The surface this nanobody covered was a patch of strands and loops on a lipoyl-binding domain-containing protein from Croceicoccus, where greasy side chains lay beside several glutamates.

Target sequence: MTAVVVPADLWDDGSTAVLGTWLFSDGEQVTEGAIIAEVMRDKASYEIAAPASGTLRTHVAEDDEIALGAAIGTIE

Starting nanobody, numbered sequentially rather than by an antibody scheme: QVQLVESGGGLVQAGGSLRLSCAASGFDISKDHNHWYRQAPGKEREWVAAILAKHGHTHYADSVKGRFTISRDNAKNTVYLQMNSLKPEDTAVYYCNVMQKNKGKPPERYWGQGTQVTVSS

In the starting model, the binder's His35, Tyr37 and Trp47 gathered around the target's Phe24. In CDR2, Leu52, His57 and His59 covered the target's Thr21, Leu23, Ile35, Glu38 and Glu47. Framework Lys65 paired with target Glu47, while CDR3 reached target Ser25 and Glu28. Nothing was measured in a lab: every structure and outcome here was computed. All edits were to the binder, and the starting sequence served as the initial working design.

Against the target, the p.Leu52Phe + p.Arg109Thr mutant was predicted to perform far worse than the working design. Leu52 had rested on the target's Thr21, Leu23 and Glu38, and Arg109 in CDR3 had formed a salt bridge with Glu28. The mutant could not be placed reliably, so neither edit could be singled out.

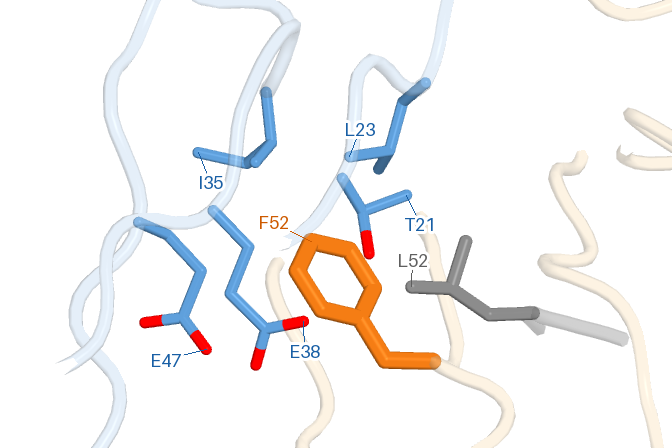
The p.Leu52Phe edit near Thr21, Leu23 and Glu38, with the old side chain gray, the new one orange and target residues blue. Throughout, dashed lines are the polar contacts of just the one model drawn; the description keeps to bonds found in a majority of the models.

The p.His57Arg + p.Lys105Leu mutant was judged better in modelled binding, and became the working design. His57 had hydrogen-bonded to the target's Glu38; arginine kept the packing there and formed a salt bridge, a natural match for an acid. Binder Met99 also gained contact with Glu28. Position 105 in CDR3 made no lasting contact either way, so Arg57 was the likelier contributor, though it was not tested alone.

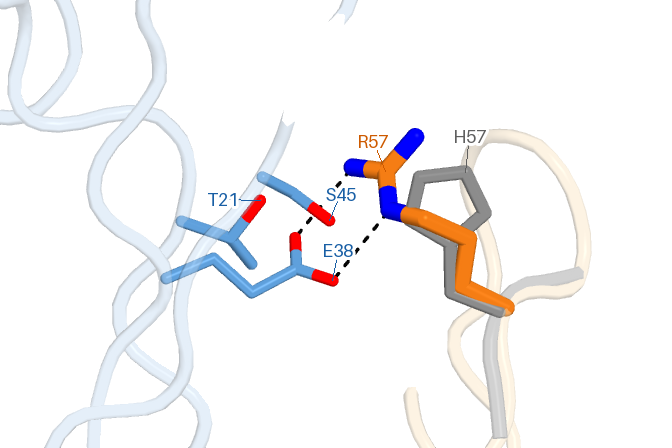
The p.His57Arg edit with target Thr21, Glu38 and Ser45.

In terms of predicted binding, p.His35Phe + p.Arg109His was a large step backward. His35 in CDR1 had hydrogen-bonded to the backbone of target Leu23, which phenylalanine cannot do, and mostly uncharged histidine was a poor substitute in Arg109's salt bridge with Glu28. With no dependable model of the complex, either edit could have been responsible.

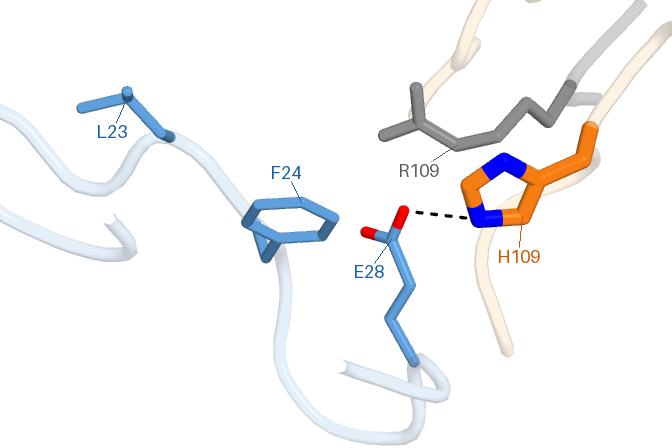
The p.Arg109His edit with target Leu23, Phe24 and Glu28.

With p.Met99Ala, binding was expected to increase, and the edit was kept. Methionine in this CDR3 position had leaned on the target's Glu28, whereas alanine only grazed it. Elsewhere, binder Arg57 gained a hydrogen bond to Thr21 and Arg109 settled against Phe24. Removing bulk may have let the two proteins fit together more closely.

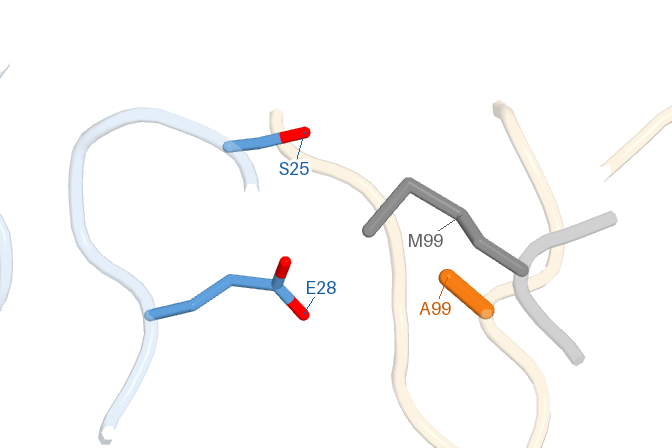
The p.Met99Ala edit with target Ser25 and Glu28.

In silico, the affinity of p.Lys101Arg declined sharply. Lys101 in CDR3 had no consistent contact with the target, and arginine preserved its charge, yet the mutant had no reliable binding position. The contacts did not explain this.

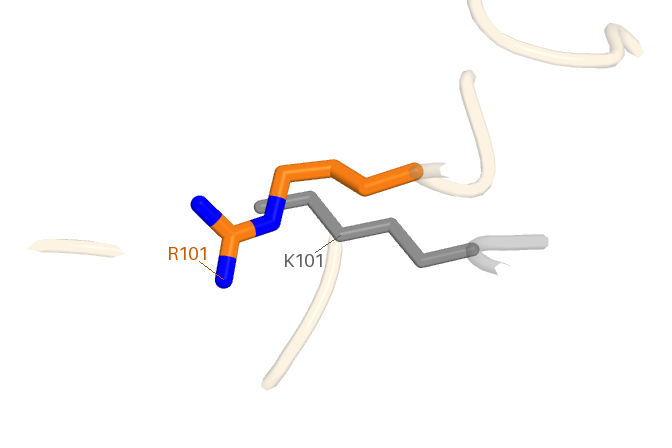
The p.Lys101Arg mutant laid onto the earlier design's pose, with no target residue close enough to be drawn.

The p.Ala50Leu mutant was predicted to perform far worse than the working design. Ala50 in CDR2 had just brushed the target's Leu23, and with leucine no convincing complex emerged. That light contact probably marked a tight space with little room for a branched side chain.

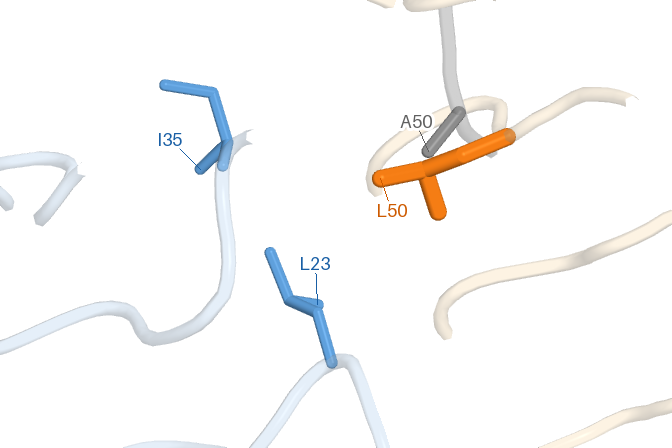
The p.Ala50Leu edit with target Leu23 and Ile35.

Computed binding for p.Pro107Ile + p.Arg109Leu was judged better, and both CDR3 edits were carried forward. Pro107 had touched the target's Ser25, and isoleucine reached Glu28 as well. Leu109 gave up arginine's salt bridge and its Phe24 contact, lying against Glu28 instead, while binder His35 added packing on Leu23. An exposed salt bridge can be worth little in water, and nonpolar contact with the glutamate's carbon chain may have served better.

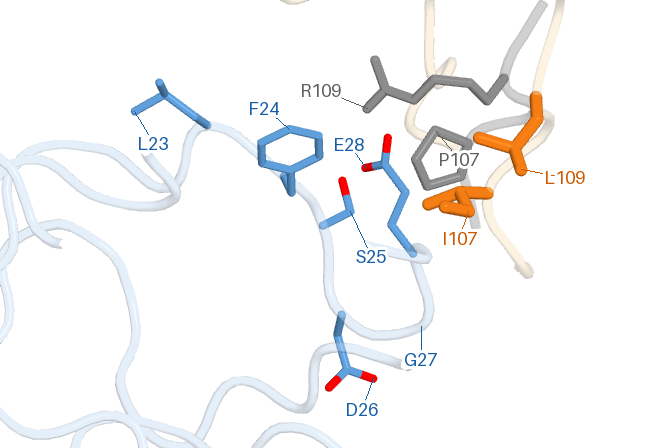
The p.Pro107Ile + p.Arg109Leu edits with target Phe24, Ser25 and Glu28.

On its own, p.Leu52Phe was a large step backward in predicted binding. Leucine had sat against the target's Thr21 and Leu23, while the phenylalanine mutant could not be positioned with confidence. The rigid ring was probably too bulky here, which could also account for the earlier result with p.Leu52Phe + p.Arg109Thr.

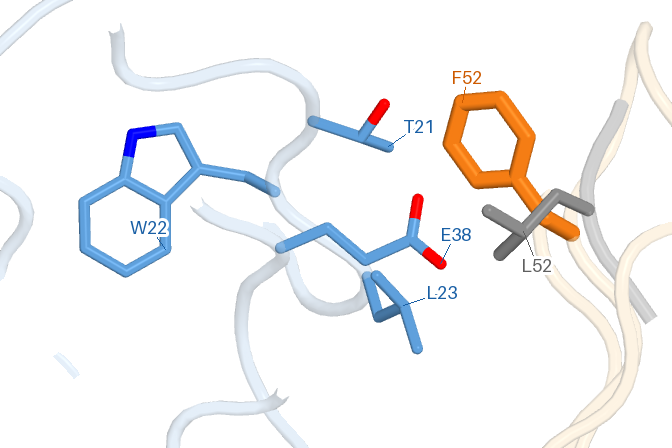
The p.Leu52Phe edit with target Thr21, Trp22, Leu23 and Glu38.

With the reversion p.Ile107Pro, binding was expected to stay about level, so the working design kept isoleucine. Proline held on to the target's Ser25 but lost Glu28. Since that loss hardly registered, Leu109 probably supplied most of the gain when the two edits arrived together.

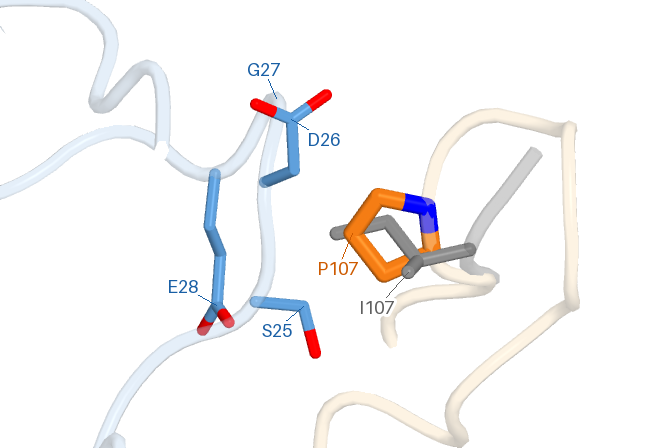
The p.Ile107Pro edit with target Ser25 and Glu28.

The modelled affinity of p.Lys101Arg + p.Ile107Pro was on par with the working design, which stayed unchanged. Pro107 again touched only the target's Ser25. Lys101 had by now been skimming Ser25, and arginine made faint contact with Trp22, Ser25 and Glu62. Its earlier penalty did not recur, perhaps because leucine had since replaced the binder's Arg109.

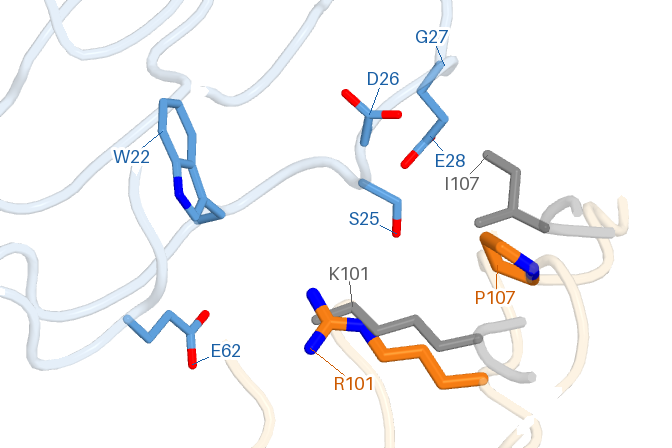
The p.Lys101Arg + p.Ile107Pro edits with target Trp22, Ser25, Glu28 and Glu62.

Against the target, p.His33Asn + p.Leu52Val was predicted to perform worse. In the working design, His33 in CDR1 hydrogen-bonded to the backbone of target Trp22 and lay against Leu23. Asparagine bonded to both backbones but lost the packing, and the shorter Val52 kept Leu23 while losing Thr21. A new salt bridge from binder Lys54 to Glu62 apparently did not compensate.

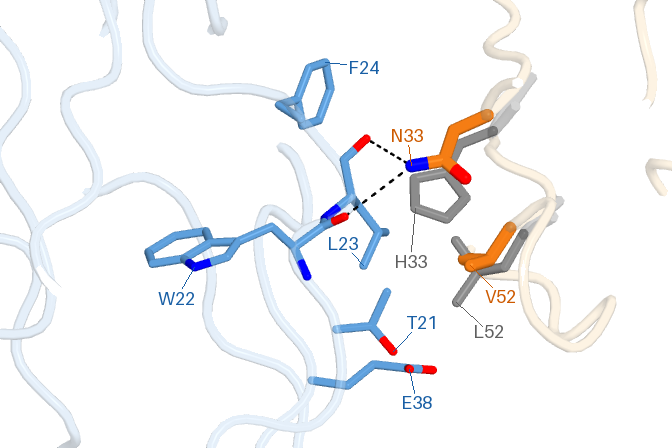
The p.His33Asn + p.Leu52Val edits with target Thr21, Trp22 and Leu23.

The p.Leu52Val + p.Lys101Arg mutant was judged about equivalent in computed binding and was not adopted. Val52 again touched the target's Leu23 but not Thr21. Where lysine had only skimmed Ser25, Arg101 hydrogen-bonded to it and formed a salt bridge with Glu28. Either these changes offset each other or neither mattered much.

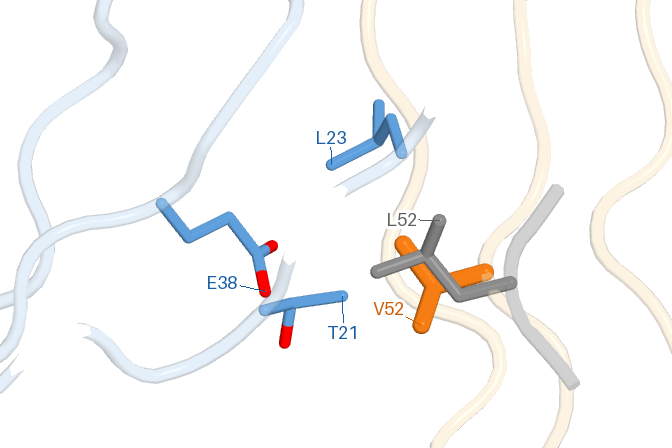
The p.Leu52Val edit with target Thr21, Leu23 and Glu38.

For predicted binding, p.Arg57Val + p.His59Tyr was a major setback. Short, uncharged valine lost all of Arg57's contacts, including the hydrogen bond to target Thr21 and the salt bridge with Glu38. Tyr59 preserved histidine's packing on Leu23, Ile35, Glu38 and Glu47, but hydrogen-bonded only to Glu38, no longer to Glu47. Both edits stripped polar partners from the acidic patch, and their shares could not be separated.

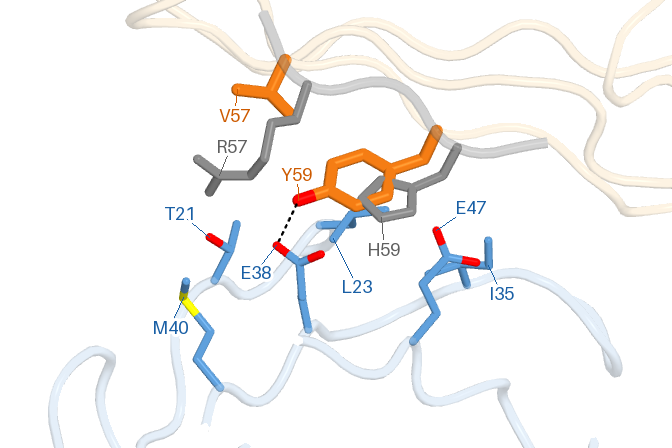
The p.Arg57Val + p.His59Tyr edits with target Thr21, Ile35, Glu38 and Glu47.

With p.Leu52Val alone, binding was expected to stay about level, and leucine remained in the working design. Valine retained the target's Leu23 and let go of Thr21, so that second contact seemed dispensable. This pointed to Asn33 as the likelier cause of the decline with p.His33Asn + p.Leu52Val.

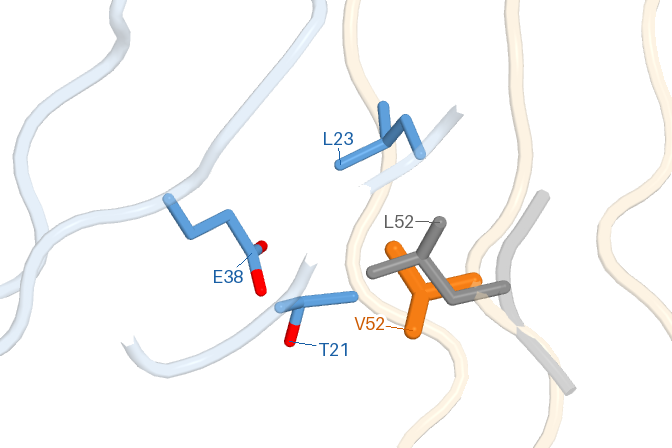
The p.Leu52Val edit with target Thr21, Leu23 and Glu38.

In silico, the affinity of p.His59Phe fell steeply. Phenylalanine still lay against the target's Leu23, Glu38 and Glu47, but lost Ile35 and both hydrogen bonds to the glutamates. Histidine's compact ring, with its two nitrogens, appeared suited to a spot that was part greasy and part acidic.

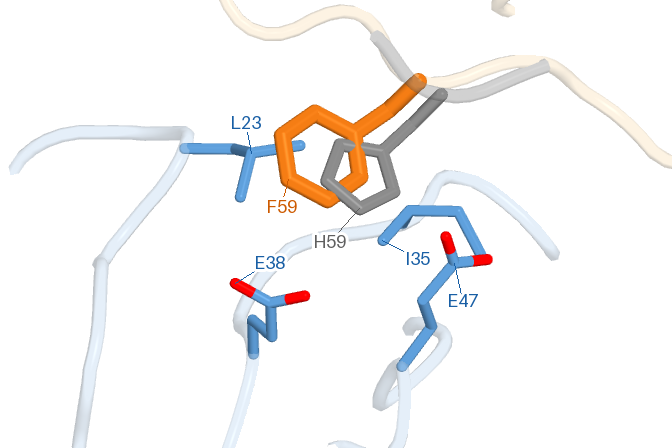
The p.His59Phe edit with target Leu23, Ile35, Glu38 and Glu47.

The p.His33Asn + p.Asn34Met mutant was predicted to perform worse than the working design. Asn33 again traded packing on the target's Leu23 for an extra backbone hydrogen bond, while position 34 in CDR1 had no stable contact before or after. Binder Trp47 gained contact with Phe24, and Lys54 reached the Gly20 backbone and Glu62, without rescuing the result. Two declines sharing Asn33 suggested that the histidine ring mattered, although that edit was never isolated.

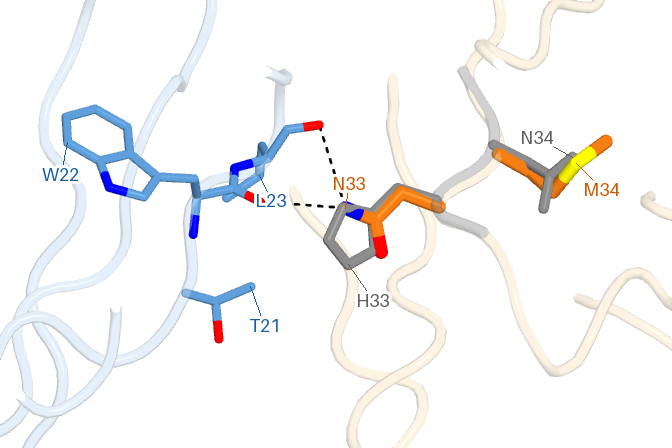
The p.His33Asn + p.Asn34Met edits with target Thr21, Trp22 and Leu23.

The best design overall carried p.His57Arg + p.Met99Ala + p.Lys105Leu + p.Pro107Ile + p.Arg109Leu. It was predicted to bind far better than the starting nanobody, with a confidently modelled interface.

Final sequence: QVQLVESGGGLVQAGGSLRLSCAASGFDISKDHNHWYRQAPGKEREWVAAILAKHGRTHYADSVKGRFTISRDNAKNTVYLQMNSLKPEDTAVYYCNVAQKNKGLPIELYWGQGTQVTVSS

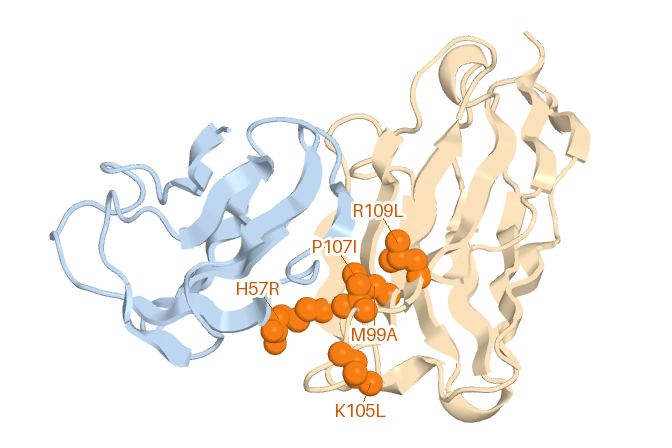
The whole final complex, with the target pale blue, the binder pale orange and side chains that differ from the start as orange spheres.

For this target, the predictions favored side chains that could both pack and hydrogen-bond at the center of the site. The binder's His33 and His35 bonded to the backbone of target Trp22 and Leu23 while covering Leu23 and Phe24, and Trp47 covered Ala34 and Ile35. The acidic patch of Glu38 and Glu47 suited polar or positive partners: Arg57, Lys65 and, on the clearest evidence, His59. Near target Glu28, the predictions preferred a small residue at binder position 99 and probably leucine at 109, with either proline or isoleucine at 107.

They also favored restraint around target Leu23, with alanine at binder position 50 and leucine or valine at 52. The things to avoid were extra bulk at those two positions, phenylalanine at 59 and, less certainly, the loss of His33, His35 or Arg57. Arginine at 101 offered no predicted gain, even when it formed a new salt bridge.